# A nanobody on the helical face of FlbT

The starting design is a nanobody that lays CDR2, CDR3 and part of its framework against a mostly helical surface of FlbT, a flagellar biosynthesis repressor from Methylobacteriaceae. All structures and binding outcomes here are computed predictions, with nothing measured in an assay.

Target sequence: MSKSNHTKAFIRKGEVFFLNGALIRAHDSVNVEIMISDTFLLPSQIVSEDTAVSHLKKAYYFIQQMLIEPGFRNQWQNRLDDSLTSLPTETKNIIQEAVKANELQKLLSMIRHETKVDARPLN

Starting nanobody: EVQLVESGGGLVQPGGSLTLSCAASGFTFSNHIMAWYRQAPGKKRELVAYISNSGDINYMKSVKGRFTISRDNAKNSVYLQMNSLRAEDTAVYYCAAFRLSSERAYWGQGTLVTVSS

This is the structural model for those sequences.
């Protein structure tokens, strides 16, 4: 479902972001305005597997990969299911219901709000 | 001390409506996900609906379109408006509060909803 975003962001040289099915690397720093998109993830909202150290951050990474790579949804679902066994029941319920409802971007946003996912490099 | 106190349960005929309320104290309400669970006799407790601290809402499939969850952070309260009630909605309804990162949820004592002719 499409959203009107009007999100302004500064993308640093070498950073990666996701926009409407494309994963994009900036080879130079650039200011962007995302006026309308279905989905996007800014560089600070993308988590790499090797930095996802907590069970909740691992779940975030697998949900993120479902969004980025929908053709591999089953594989990412299996990984997610494994990570959920280590989470409290209430958290697992929330994540499972949101994944069933295919509300992946909303779920990522909820997790970021809780865990304060910080992928921005230190200056 | 953390407290969650549910109210508004009762006996109602099929097709009727009820509003459940949950008043919270003893924690920072605005930082927590609030949820309603229910447990029917002989069944496991199941998630009915949740509302996040940022206002994101979700419902279990069987209640979507009939139930509405809302919160009032100024009153430290969460609500469940239940419309078009069915016999299958008969259960003890529990208010829960938690953060996705927390090890434990806070739970209320429950309020009984009975849908019967």
């Amino acid at each position: 479902m499409s959203k009107s975003n009007h999100t302004k962001a500064f993308i640093r040289k070498g950073e990666v972001f996701f926009l409407n099915g494309a994963l994009i690397r900036a080879h130079d720093s650039v200011n962007v305005e995302i006026m309308i998109s279905d989905t996007f993830l800014l560089p600070s909202q993308i988590v790499s597997e090797d930095t996802a150290v907590s069970h909740l951050k691992k779940a975030y990474y697998f949900i993120q990969q479902m969004l980025i790579e929908p053709g591999f949804r089953n594989q990412w679902q299996n990984r997610l299911d494994d990570s959920l066994t280590s989470l409290p029941t209430e958290t697992k319920n929330i994540i499972q219901e949101a994944v069933k409802a295919n509300e992946l971007q909303k779920l990522l946003s909820m997790i970021r709000h809780e865990t304060k996912v910080d992928a921005r490099p230190l200056n | 001390e953390v407290q969650l106190v549910e109210s508004g349960g009762g006996l109602v005929q099929p097709g009727g409506s009820l509003t459940l309320s949950c008043a919270a104290s003893g924690f920072t309400f605005s930082n927590h996900i609030m949820a309603w669970y229910r447990q029917a006799p002989g069944k496991k407790r199941e998630l009915v609906a949740y509302i996040s601290n940022s206002g994101d809402i979700n419902y279990m499939k069987s209640v979507k379109g009939r139930f509405t969850i809302s919160r009032d952070n100024a009153k430290n309260s969460v609500y469940l408006q239940m419309n078009s009630l069915r016999a299958e909605d008969t259960a003890v309804y529990y208010c829960a509060a938690f953060r996705l990162s927390s090890e434990r949820a806070y739970w209320g004592q429950g309020t009984l909803v009975t849908v019967s002719s």

Numbering runs sequentially along each chain, without an antibody scheme. The binder's Y50, F98 and L100 cover a hydrophobic patch around the target's I94 and M110. At the rim, binder R99 forms a salt bridge with target E114, and framework Y37 hydrogen-bonds to target N93.

## The patch around target I94 and M110

The first mutant swaps F to R at position 98 and A to H at position 105. Both original residues rest on target E90, and F98 also meets target I94. It scores below the starting design. No reliable pose emerges, but a charge beside that isoleucine may be unwelcome.

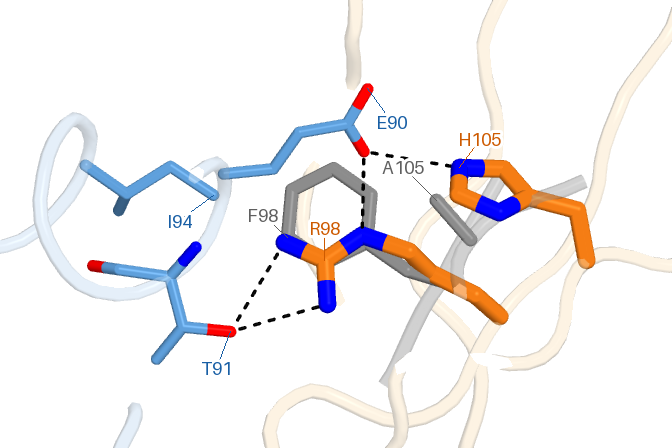
F to R at 98 and A to H at 105, with old side chains gray, new ones orange, and target E90, T91 and I94 blue. Here and below, any dashes link polar atoms that lie close in one sampled model; the description keeps to bonds found in a majority of the models.

Next come Y to W at position 59, F to V at 98, L to D at 100 and S to N at 102. Y59 and S102 only graze FlbT, whereas L100 nestles among target T91, I94, M110, I111 and E114, near the binder's F98. Predicted affinity falls sharply. The pose is uncertain, though burying a carboxylate in the leucine's place is a likely cost.

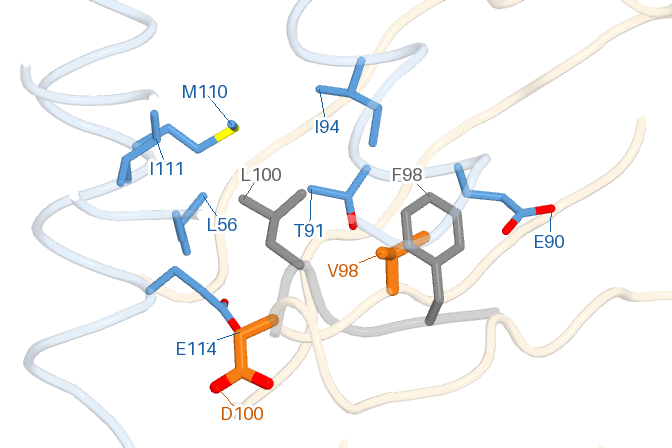
L to D at 100 and F to V at 98, with target T91, I94, M110 and I111.

Another mutant combines Y to Q at position 50, N to Y at 58 and S to V at 101. Y50 covers target I94 and M110, while the other two make glancing contacts. This scores far below the incumbent and cannot be placed with confidence. Losing the ring over the patch is one plausible cause.

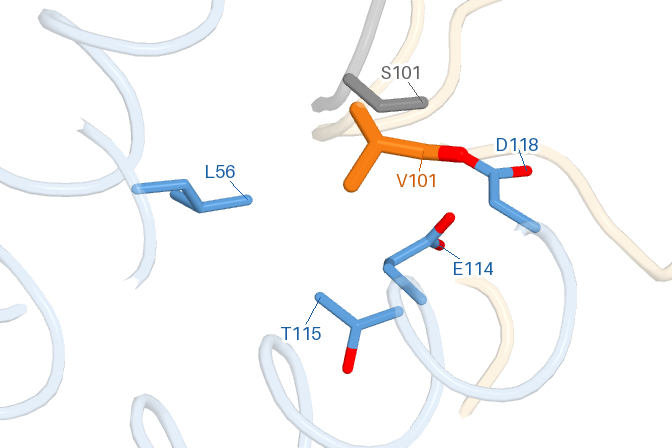
S to V at 101, beside target L56, E114, T115 and D118.

D to R at position 56 is paired with R to Y at 99. D56 lies against target K106 and M110, and R99 pairs with target E114. The swaps are expected to reduce affinity greatly. Without a dependable pose, repulsion from the lysine and loss of the salt bridge remain guesses.

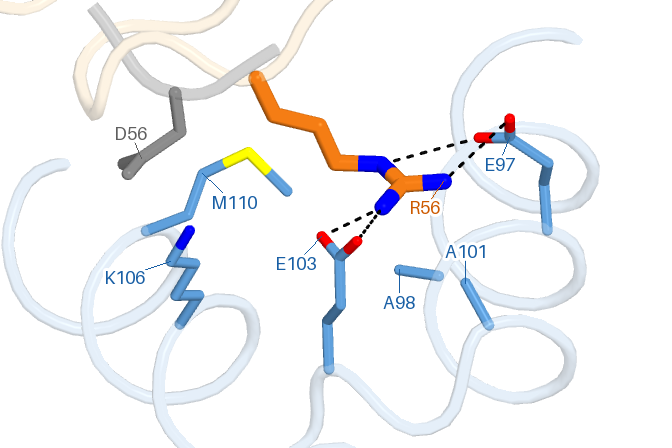
D to R at 56, with target E103, K106 and M110 among the residues shown.

D to E at position 56 and F to I at 98 alter the contacts with target K106 and M110, and with E90 and I94, respectively. The mutant scores far above the starting design and becomes the incumbent. Both new residues keep the same partners, and binder I33 now reaches target I94. The fit may be closer, but neither swap can be credited alone.

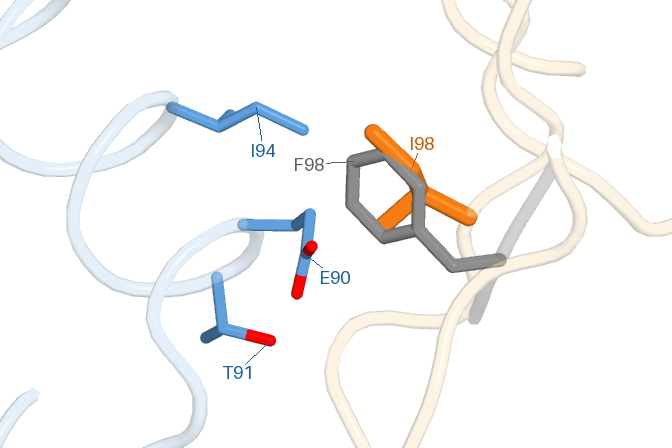
F to I at 98, against target E90, T91 and I94.

With E56 and I98 carried forward, the next swaps are Y to V at position 50 and S to Y at 52. Both old residues touch target M110, and Y50 also covers target I94. The result falls far below the incumbent, with no trustworthy pose. Valine may be too short for the patch, or tyrosine too bulky for the serine's space.

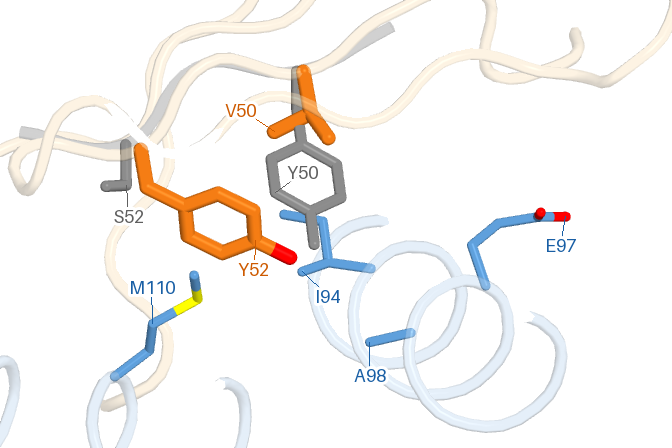
Y to V at 50 and S to Y at 52, near target I94, E97, A98 and M110.

## The flanks at target E90, H113 and E114

One mutant brings together S to P at position 54, E to Y at 56, I to F at 98 and A to S at 105. S54 skims target H113, E56 meets target K106 and M110, and I98 and A105 share target E90. A large loss of affinity is predicted. P54 gains target H113 and Y56 adds target S109, but framework Y37 and L47 lose contacts at target N93 and E97, which may outweigh those gains.

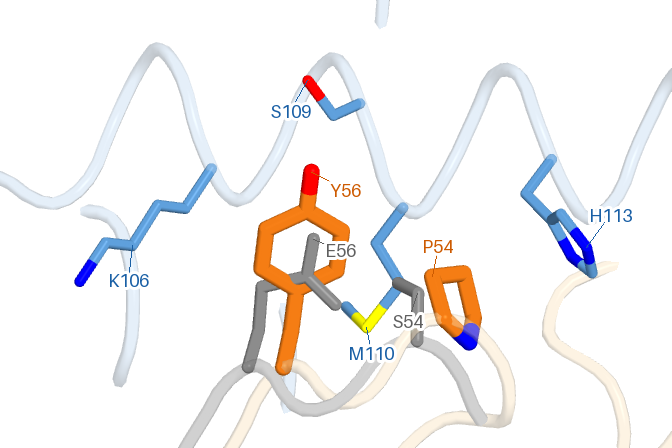
E to Y at 56 and S to P at 54, with target K106, S109, M110 and H113.

I to V at position 33 accompanies I to F at 98. Both isoleucines contact target I94, and I33 also touches target M110. This mutant scores below the incumbent. F98 keeps the same partners, but V33 hardly reaches target I94 and binder L100 loses it, suggesting a looser hydrophobic core.

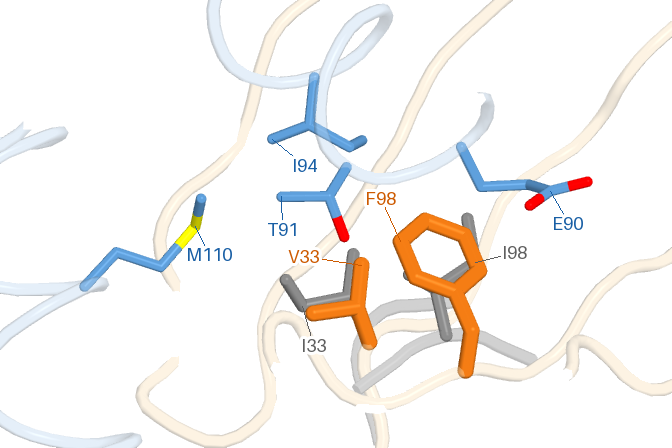
I to F at 98 and I to V at 33, around target E90, T91, I94 and M110.

S to T at position 54 and I to L at 98 replace one residue near target H113 and another on target E90 and I94. Predicted affinity is essentially unchanged, so the incumbent stays. T54 settles against the histidine and L98 takes over the isoleucine's contacts, so both appear tolerated.

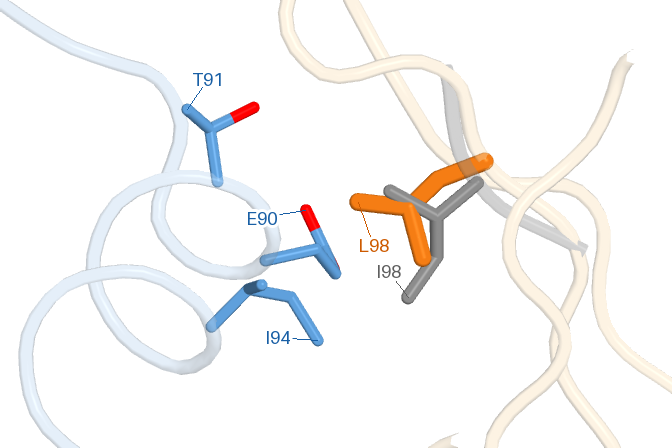
I to L at 98, beside target E90, T91 and I94.

In CDR3, R to G at position 99 comes with S to M at 102. R99 holds the salt bridge to target E114, while S102 brushes target P88 and T91. The pair scores far below the incumbent. M102 picks up target D118, but the bridge disappears, and binder L100 loses its hydrogen bond to target T91 and its contact with I111. Glycine may leave the loop too flexible to seat the leucine.

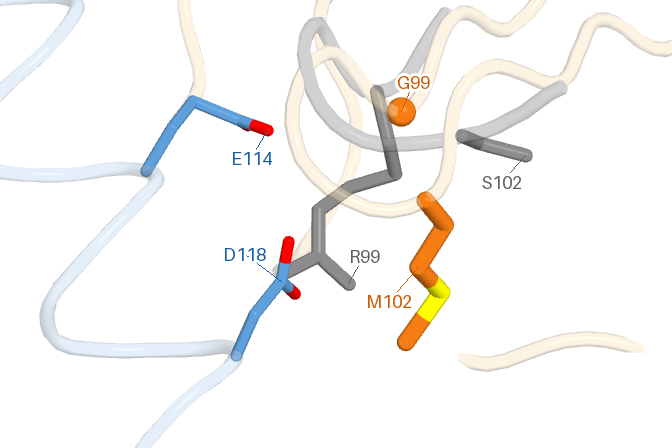
R to G at 99 and S to M at 102, with target E114 and D118.

## CDR2 and the surface from target E97 to E114

The next mutant swaps S to G at position 54, G to R at 55, N to F at 58 and I to F at 98. S54 and G55 make little or no contact, N58 hydrogen-bonds to the backbone of target E97, and I98 sits on target E90 and I94. The set is expected to enhance affinity, and all four swaps are kept. F58 lies on target A98 and E103, while binder E56 and I57 gain hydrogen bonds to target S109 and K106, respectively. CDR2 seems better seated, though no single swap is isolated.

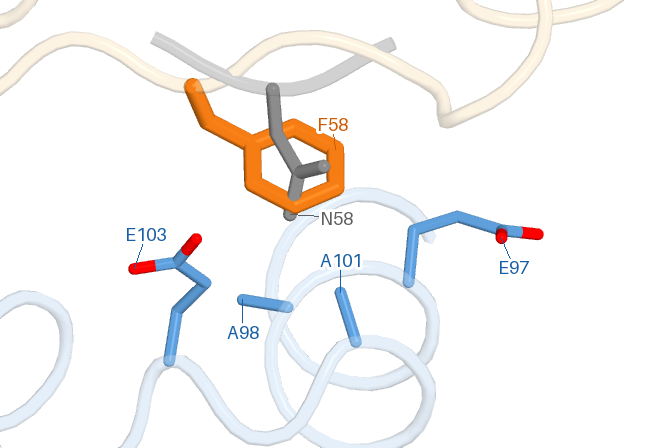
N to F at 58, facing target E97, A98, A101 and E103.

On that background come F to L at position 29, M to A at 34 and E to Y at 56. The two CDR1 residues have no lasting target contact, while E56 touches target K106, S109 and M110. Scoring above the incumbent, this mutant replaces it. Y56 spans those three residues plus target H113, and binder S52 gains a hydrogen bond to target E114 as R99 gives up its bridge there. The ring's broader coverage may help, but Y56 also appeared in a mutant that scored far lower, so context or the CDR1 swaps probably matter.

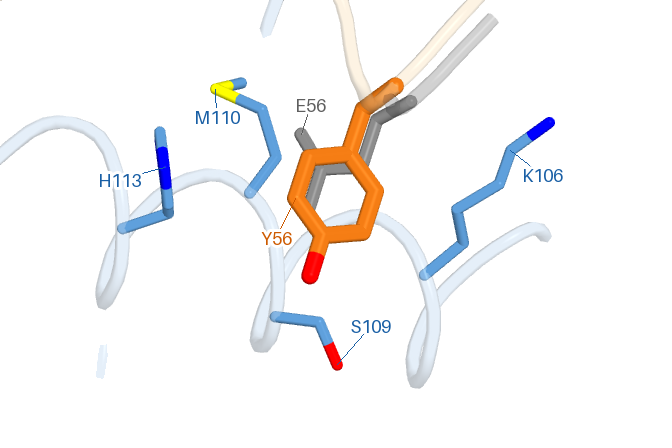
E to Y at 56, alongside target K106, S109, M110 and H113.

N to Y at position 31, S to N at 52, N to S at 53 and F to W at 58 follow. N31 is peripheral, S52 and N53 bond to target E114, and F58 covers target E97, A98, A101 and E103. Predicted affinity drops. New hydrogen bonds form, but W58 no longer covers target A101 and E103, and binder Y50 and Y56 both lose packing. The polar gains apparently fail to compensate.

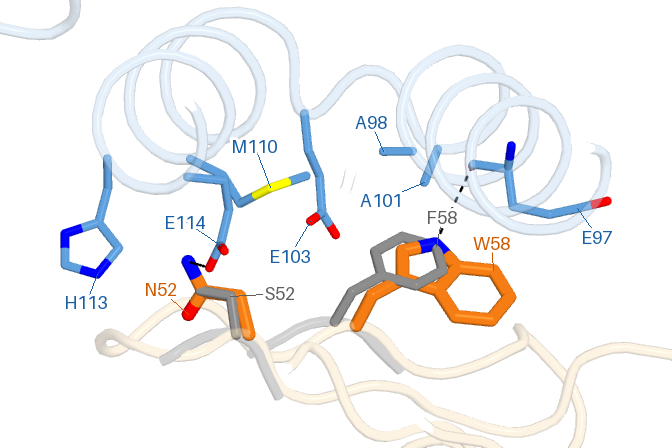
F to W at 58 and S to N at 52, with target E97, A98, M110 and E114.

Another set is S to R at position 52, N to S at 53, Y to F at 56 and L to I at 100. The old CDR2 residues line the target from K106 to E114, and L100 contacts target L56, T91, I111 and E114. It scores below the incumbent. R52 makes a salt bridge with target E114, but S53 disengages, F56 misses target K106 and I100 misses target I111. These small losses probably add up.

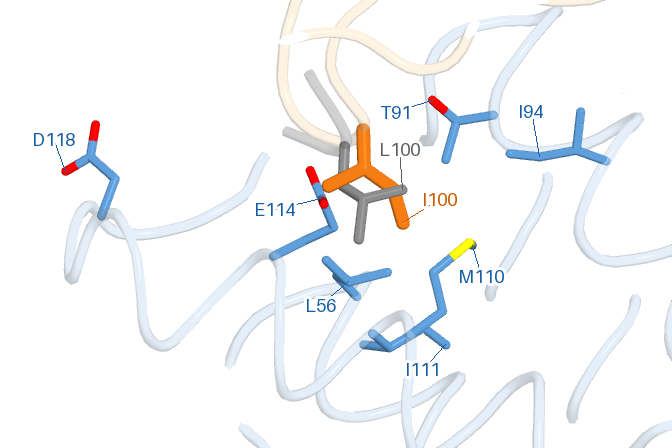
L to I at 100, among target L56, T91, I111, E114 and D118.

G to S at position 54, Y to E at 56 and F to N at 58 restore earlier residues. G54 has no stable partner, while Y56 and F58 cover the surfaces around target M110 and A98. The reversal is expected to reduce affinity substantially. S54 gains target H113, but E56 keeps only target K106 and M110, and N58 scarcely reaches the surface. This supports a joint role for the two rings.

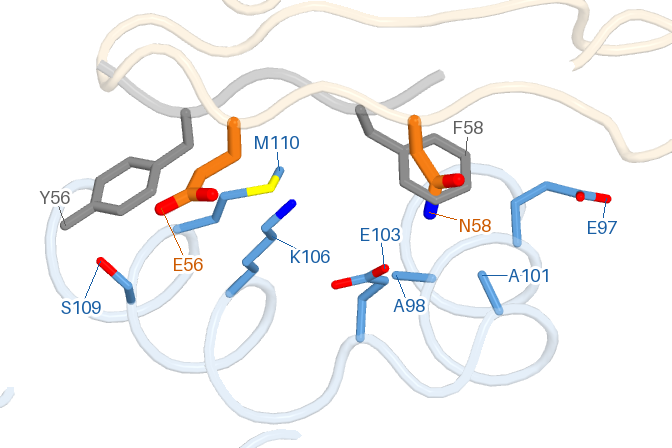
Y to E at 56 and F to N at 58, with target A98, E103, K106 and M110.

I to V at position 33 is combined with F to R at 58, S to E at 102 and E to S at 103. I33 touches target I94 and E114, F58 lies over target A98 and A101, and the CDR3 pair skirts target P88. The mutant lands far below the incumbent. R58 forms a salt bridge with target E103 but leaves the alanines uncovered, while binder V33, Y37 and L47 lose packing. Again, a charge pair seems a poor trade for nonpolar contact.

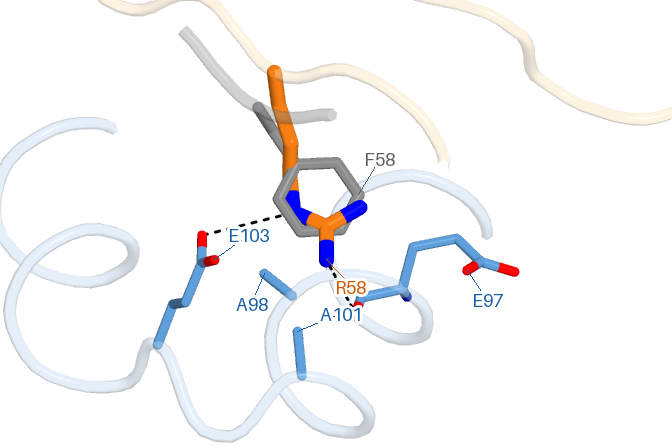
F to R at 58, opposite target E97, A98, A101 and E103.

## The whole interface

The best design is the incumbent that acquires L29, A34 and Y56 on top of G54, R55 and F58, with position 98 back at phenylalanine. It scores far above the start, and its interface is confidently predicted.

Final nanobody: EVQLVESGGGLVQPGGSLTLSCAASGFTLSNHIAAWYRQAPGKKRELVAYISNGRYIFYMKSVKGRFTISRDNAKNSVYLQMNSLRAEDTAVYYCAAFRLSSERAYWGQGTLVTVSS

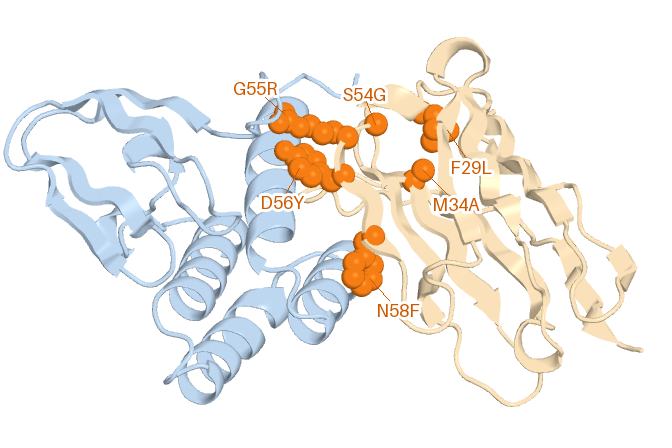
The final complex, with the target pale blue, the binder pale orange and side chains that differ from the start as orange spheres.

The predictions favor a binder that covers the target's I94, M110 and I111 with hydrophobic side chains: isoleucine at 33, tyrosine at 50 and leucine at 100. Binder position 98 accepts phenylalanine, isoleucine or leucine, depending on its neighbors. In CDR2 they favor tyrosine at 56 and phenylalanine at 58, with the small polar S52 and N53 bonding to target E114. Binder R99 supplies a salt bridge, finally to target D118, and framework Y37 and L47 hold the edge at target N93 and E97.

Because the swaps come in groups, these preferences are inferences. They argue against putting charge at binder positions 98 or 100, shrinking 33 or 50, placing glycine at 99, or giving up broad packing for an extra hydrogen bond or salt bridge.